# Notebook: fitting a small binder to the phenylalanine strand of a Paramecium PX domain

The target is a PX domain-containing protein from Paramecium. The site poses a mixed chemical problem. A target strand carries three phenylalanines in a row, F9, F10 and F11, with V16, L60, F61 and V71 adding more greasy surface nearby. Around that patch sit charged and polar groups: K15, R70, R74, N12, N13 and Q72. A binder has to cover the oily part without wasting the charges at its edge. Everything here, structures and outcomes alike, is computed; nothing has been measured at the bench.

Target sequence: MYSISISNFFFNNSKVEYIVKFEGQDETFLSKYRYSQLKALDDQLGKTKVEKPKFPKRSLFVKTNQNLSRVQDRQIKLNKYFEQLCMISSTMDCCIIQEFIRDAKRNIFVTEIARN

The starting binder has 75 residues. Helix 1 and helix 2 lie against the greasy patch, and strand 1 pairs with the target's phenylalanine strand through backbone hydrogen bonds.

Starting binder: MSEDEIARRLFYRVRDRNAARIRAELGSPNAELEEVGGDENGLYLKVRDPDTGETRRIPLPHAEFNRILDEVLAE

## A7->I

This swap sits on helix 1, facing the target strand. If A7->I is applied to the binder, binding is predicted to go up by a large margin. The old alanine touches only target F11. Isoleucine keeps that contact and adds S14 and V16, while binder D4 gains a salt bridge with K15. The likely reason is size: a larger greasy side chain covers more of a greasy surface. I7 joins the parent sequence.

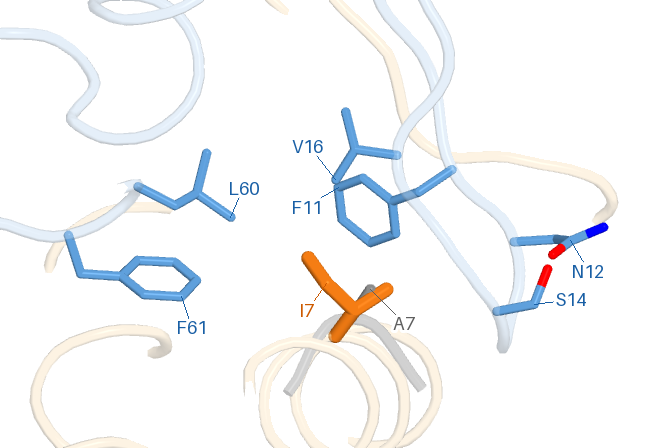
Close-up of A7->I with target residues F11, N12, S14, V16, L60 and F61; the old side chain is gray, the new one orange and the target blue. These views use one predicted model apiece and draw its polar contacts as dashes; the discussion ignores those that don't recur across predictions.

## G38->M

Position 38 is on strand 1, where glycine's backbone hydrogen-bonds with the backbone of target F9. Predicted affinity following G38->M, with the parent sequence as reference, decreases sharply. The backbone pairing survives, and methionine adds contacts with F9 and Q72. Elsewhere, D4 loses its salt bridge with K15, and neighboring D39 loses both N8 and its backbone hydrogen bond to Q72. Those losses may outweigh the gain. G38 stays.

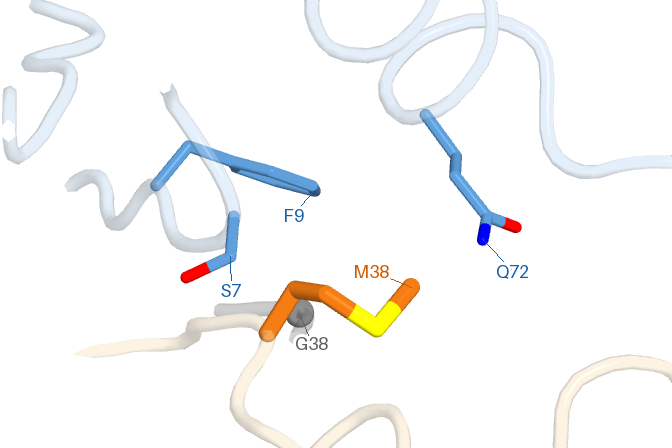
Close-up of G38->M with target residues S7, F9 and Q72.

## I6->W + L73->M

One swap is on helix 1, the other on helix 2, and both old side chains rest against target F61. The model says this pair weakens the interface with the target. Yet W6 still meets F61 and also reaches L60 and V71, and M73 keeps F61. The only listed loss is a contact between binder L43 and S69. The contacts don't explain the result, and the two swaps can't be separated. The parent sequence is unchanged.

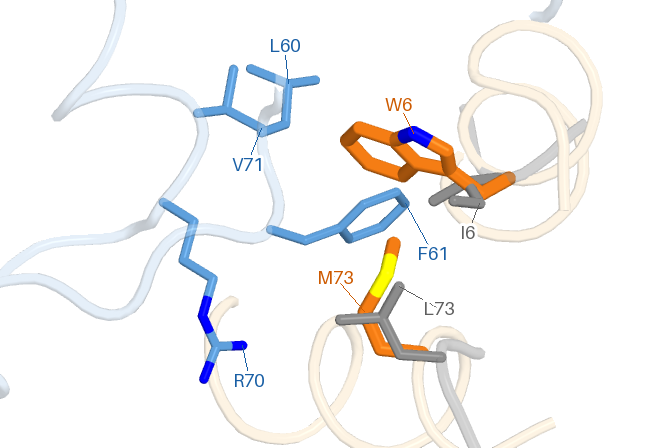
Close-up of I6->W + L73->M with target residues L60, F61, R70 and V71.

## E35->H + R57->E + N66->E

These swaps fall on strand 1, strand 3 and helix 2. Adding all three to the binder should make binding tighter, by a plain margin. H35 touches F10, as E35 did. R57 has no lasting contact, and E57 only grazes R115 and N116. At position 66, asparagine's side chain hydrogen-bonds to the backbone of N67 and L68; glutamate's instead reaches the backbone of R70, forms a salt bridge with R70 and touches S69. That pairing of opposite charges is a plausible source of the gain, though no single swap is isolated here. All three join the parent sequence.

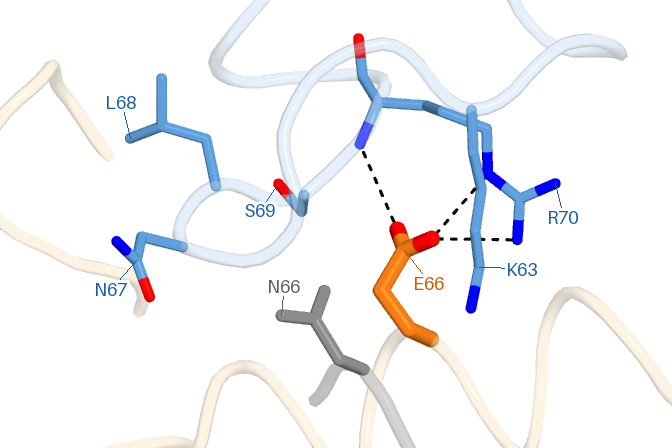
Close-up of N66->E with target residues K63, N67, L68, S69 and R70.

## D39->P + L73->F

D39 lies in the loop after strand 1, touching N8 and using its backbone to hydrogen-bond with Q72. L73, on helix 2, leans on F61. If D39->P + L73->F is applied, binding is predicted to go down, and by a lot. The model no longer settles on a trustworthy pose, so there are no new contacts to read. Proline's rigid ring may disturb the loop, but L73->F could share the blame. Neither swap is kept.

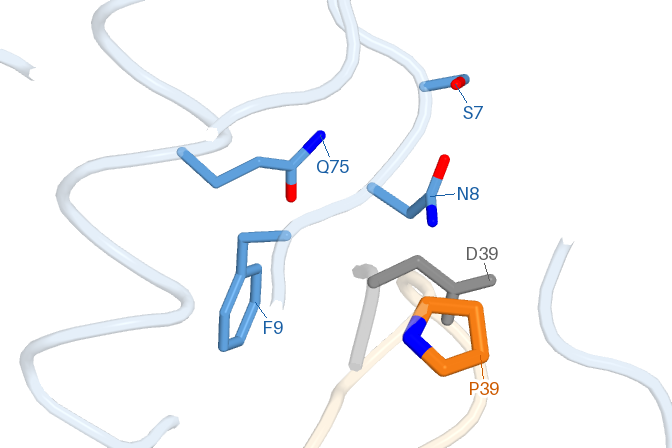
Close-up of D39->P, laid onto the earlier design's pose, with target residues S7, N8, F9 and Q75.

## G38->M + R56->Y

The methionine swap on strand 1 returns, now in a parent sequence carrying H35, E57 and E66, and joined by a swap on strand 3. Predicted affinity, against that parent sequence, increases by a plain margin. M38 keeps the backbone pairing with F9 and adds side-chain contact with F9 and Q72. Position 56 has no lasting target contact before or after. The pose shifts: I7 gains K15, L10 gains F61 and H62 gains V71, while I6 loses F61, R8 loses N13 and binder F11 loses target F11. Extra greasy coverage may help, but whether the changed background or Y56 makes M38 acceptable is unresolved. Both swaps join the parent sequence.

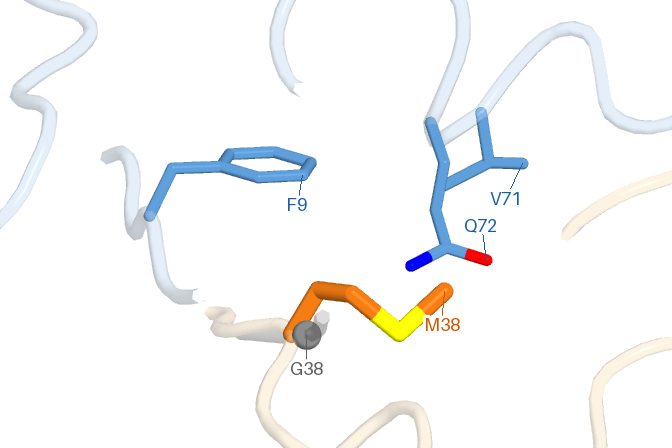
Close-up of G38->M with target residues F9, V71 and Q72.

## F65->L + E66->R

These neighbors sit on helix 2. F65 covers F11 and V71; E66 has a backbone hydrogen bond to R70 and a salt bridge with it. The model says this pair weakens the interface badly, and it finds no dependable pose. Placing arginine near the target's own arginine probably replaces attraction with repulsion, though the loss of the aromatic ring at 65 may matter too. The parent sequence stands.

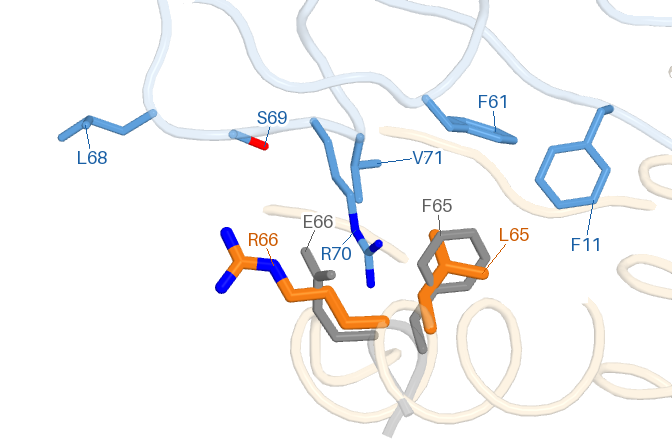
Close-up of F65->L + E66->R, laid onto the earlier design's pose, with target residues F11, F61, L68, S69, R70 and V71.

## R8->D + F11->L

Both swaps are on helix 1. Adding them should make binding much weaker. R8 merely brushes N13, while binder F11 touches N12 and N13. In the candidate, D8 hydrogen-bonds to S14, L11 meets target F11 and N12, and D4 regains a salt bridge with K15. But the pose shifts, I7 loses V16, and L10 loses both F11 and F61. The new polar contacts probably don't repay that lost greasy contact. The swaps are dropped together, with no way to divide the blame.

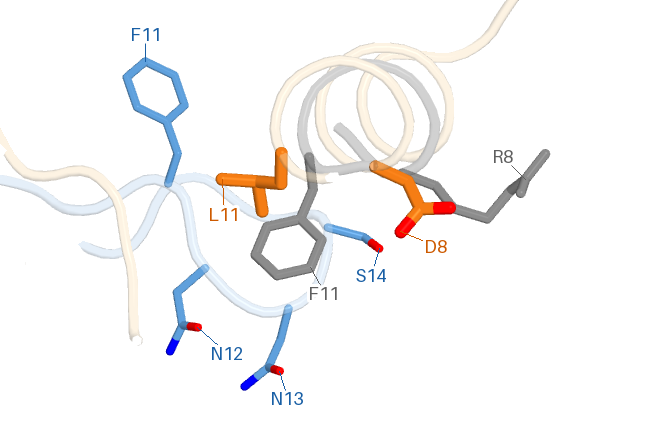
Close-up of R8->D + F11->L with target residues F11, N12, N13 and S14.

## E3->A

E3 opens the contact face of helix 1, resting on L60 and forming a salt bridge with R74. If E3->A is applied, binding is predicted to go down steeply, and no reliable pose emerges. Alanine is short and uncharged, so it can't replace the salt bridge. This swap is alone, so the predicted loss belongs to it. E3 stays.

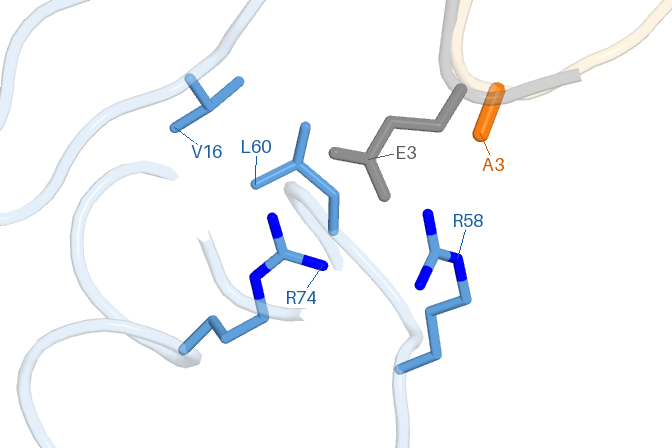
Close-up of E3->A, laid onto the earlier design's pose, with target residues V16, R58, L60 and R74.

## I7->E

This candidate revisits position 7, where isoleucine touches F11, S14, K15 and V16. Predicted affinity following I7->E decreases by a large margin, with no pose to trust. K15 might seem an inviting partner for glutamate, but burying a charge against F11 and V16 is likely too costly. I7 stays.

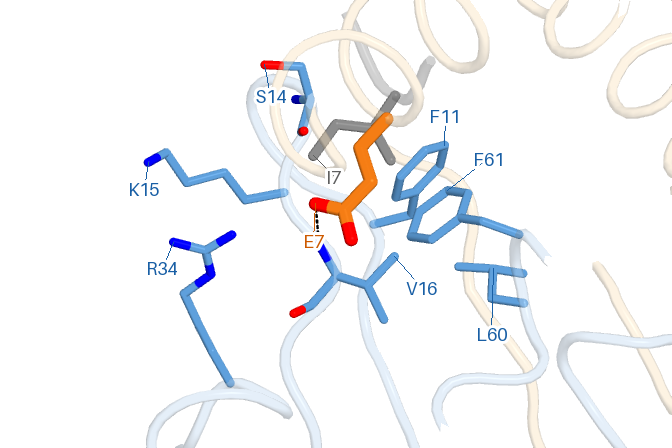
Close-up of I7->E with target residues F11, S14, K15, V16, R34, L60 and F61.

## F65->W + E66->S

The same two helix 2 positions change again. The model says this pair greatly weakens the interface, and the pose is again unreliable. Tryptophan keeps an aromatic ring but is bulkier than phenylalanine; serine has no charge to offer R70. Either change could be responsible. F65 and E66 stay.

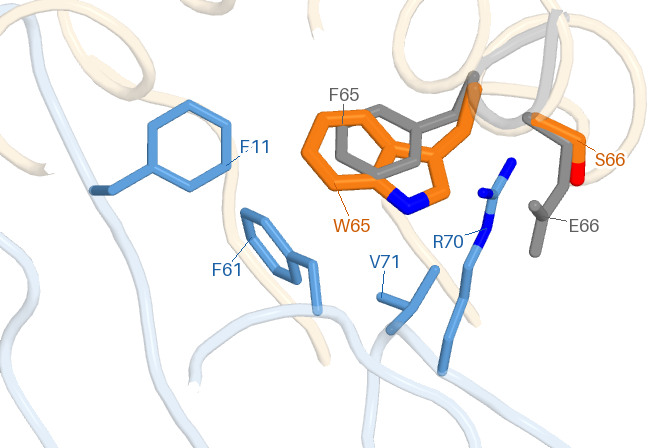
Close-up of F65->W + E66->S, laid onto the earlier design's pose, with target residues F11, F61, R70 and V71.

## V36->I

V36 is on strand 1, pairing backbone to backbone with target F11 and touching its side chain. Adding V36->I should make binding no different. Isoleucine keeps both interactions, and only H62's contact with V71 disappears. The two side chains are similar in shape and greasiness, which fits the flat result. With no gain, V36 remains in the parent sequence.

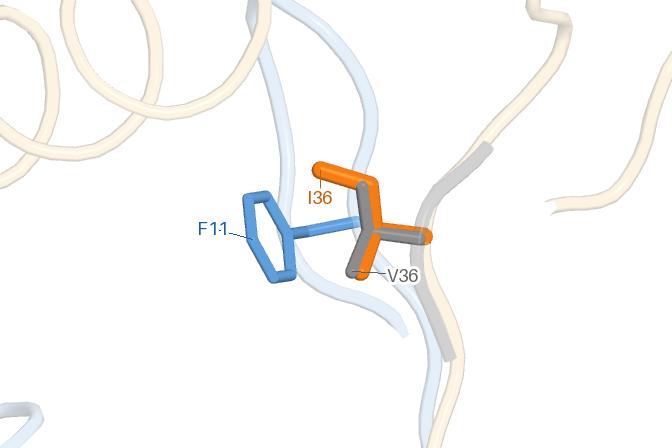
Close-up of V36->I with target residue F11.

## L10->D + F65->L

L10, on helix 1, touches F11 and F61; F65, on helix 2, touches F11 and V71. If both swaps are applied, binding is predicted to go down heavily, without a credible pose. Aspartate puts a charge where the target offers phenylalanines, a likely penalty, but the swap at 65 prevents a clean verdict. Both are dropped.

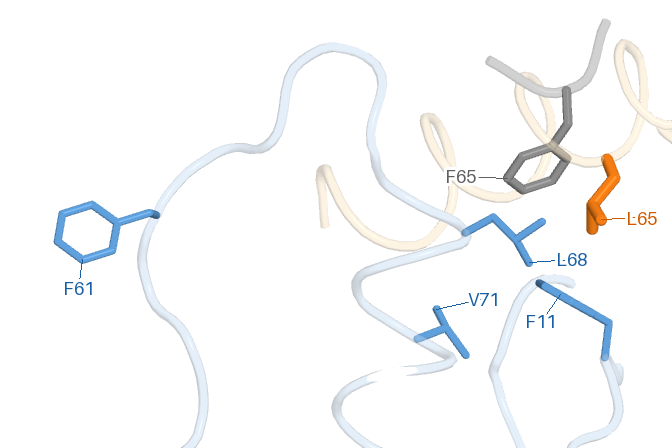
Close-up of F65->L with target residues F11, F61, L68 and V71.

## H35->Y + E57->R

H35, on strand 1, touches F10 and N12; E57, on strand 3, has no lasting contact. Predicted affinity following this pair decreases by a plain margin. Y35 touches the same two residues, and R57 still makes no lasting contact. Binder F11 gains target F11 and L43 gains V71, while H62 loses V71. These contacts don't account for the drop. H35 and E57 stay.

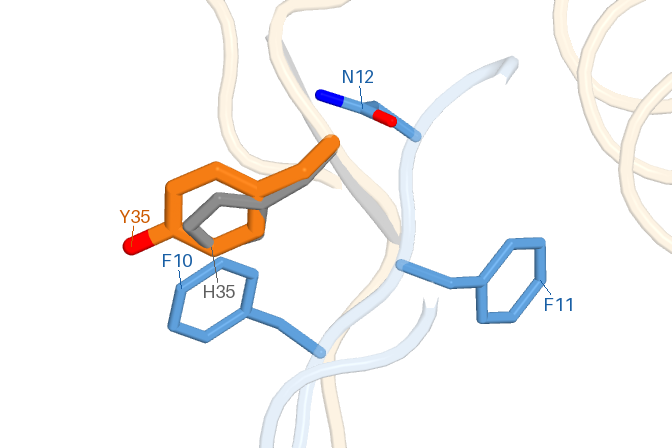
Close-up of H35->Y with target residues F10, F11 and N12.

## H35->L + F65->I

The model says this pair, on strand 1 and helix 2, greatly weakens the interface. L35 keeps F10 but loses N12, and I65 has no lasting contact where F65 held F11 and V71. The pose shifts, I7 loses S14 and K15, and H62 loses V71. Losing the aromatic contact at 65 is a reasonable suspect, though H35->L is not cleared. The parent sequence is unchanged.

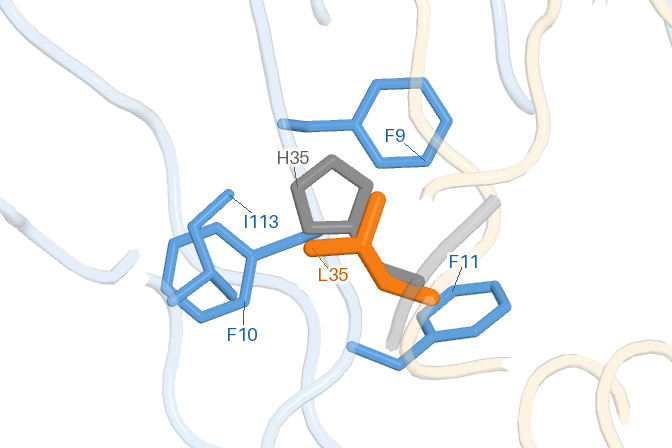
Close-up of H35->L, with the old binder laid onto the new pose, and target residues F9, F10, F11 and I113.

## E66->A

Here position 66 changes alone. Adding E66->A should make binding much weaker. Alanine has no lasting target contact, so both links to R70 vanish. I6 gains F61, I7 gains L60 and M38 gains L68, but I7 loses S14 and K15, and H62 loses V71. The extra greasy contacts evidently don't compensate in the model, probably because R70 is left without its charged partner. E66 stays.

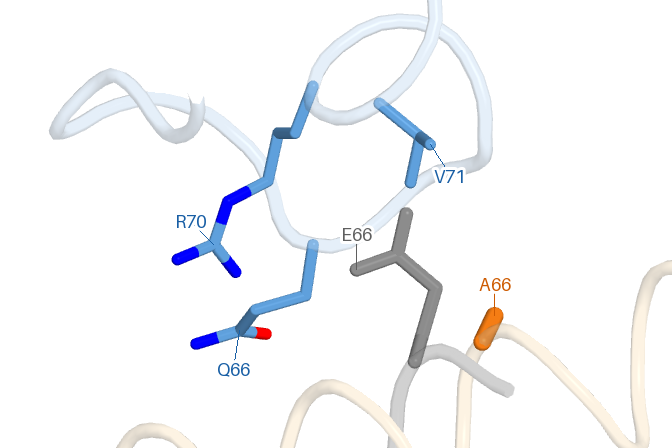
Close-up of E66->A with target residues Q66, R70 and V71.

## The overall best, and what this target wants

The best design is the parent sequence left by G38->M + R56->Y, carrying I7, H35, M38, Y56, E57 and E66. It is predicted to bind far better than the starting binder.

Final binder: MSEDEIIRRLFYRVRDRNAARIRAELGSPNAELEHVGMDENGLYLKVRDPDTGETYEIPLPHAEFERILDEVLAE

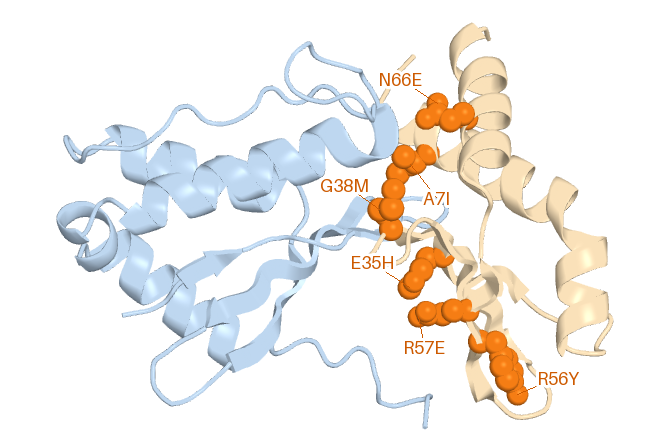
The whole final complex, with the target pale blue, the binder pale orange and the side chains that differ from the start shown as orange spheres.

The predictions favor a greasy core with charges placed at its rim. Position 7 wants a branched, greasy side chain against F11 and V16: alanine is too small and glutamate fails. Position 10 holds leucine against F11 and F61, and aspartate there looks risky, though it was tried only alongside F65->L. Position 65 appears to want phenylalanine; leucine, tryptophan and isoleucine all appear in much weaker candidates, but always with another swap.

At the rim, negative charge pays. E3 faces R74 and E66 faces R70, and replacing either with alanine alone is predicted to be very costly. Arginine or serine at 66 also looks poor, with the doubt that position 65 changed too.

On strand 1, the backbone pairing with F9 and F11 is worth preserving. Position 36 accepts valine or isoleucine equally. Histidine at 35 sits in the best design, while tyrosine and leucine appear only in weaker pairs. Methionine at 38 depends on context: harmful in an earlier parent sequence, helpful later alongside R56->Y. Proline at 39 is best avoided until it is tested without L73->F.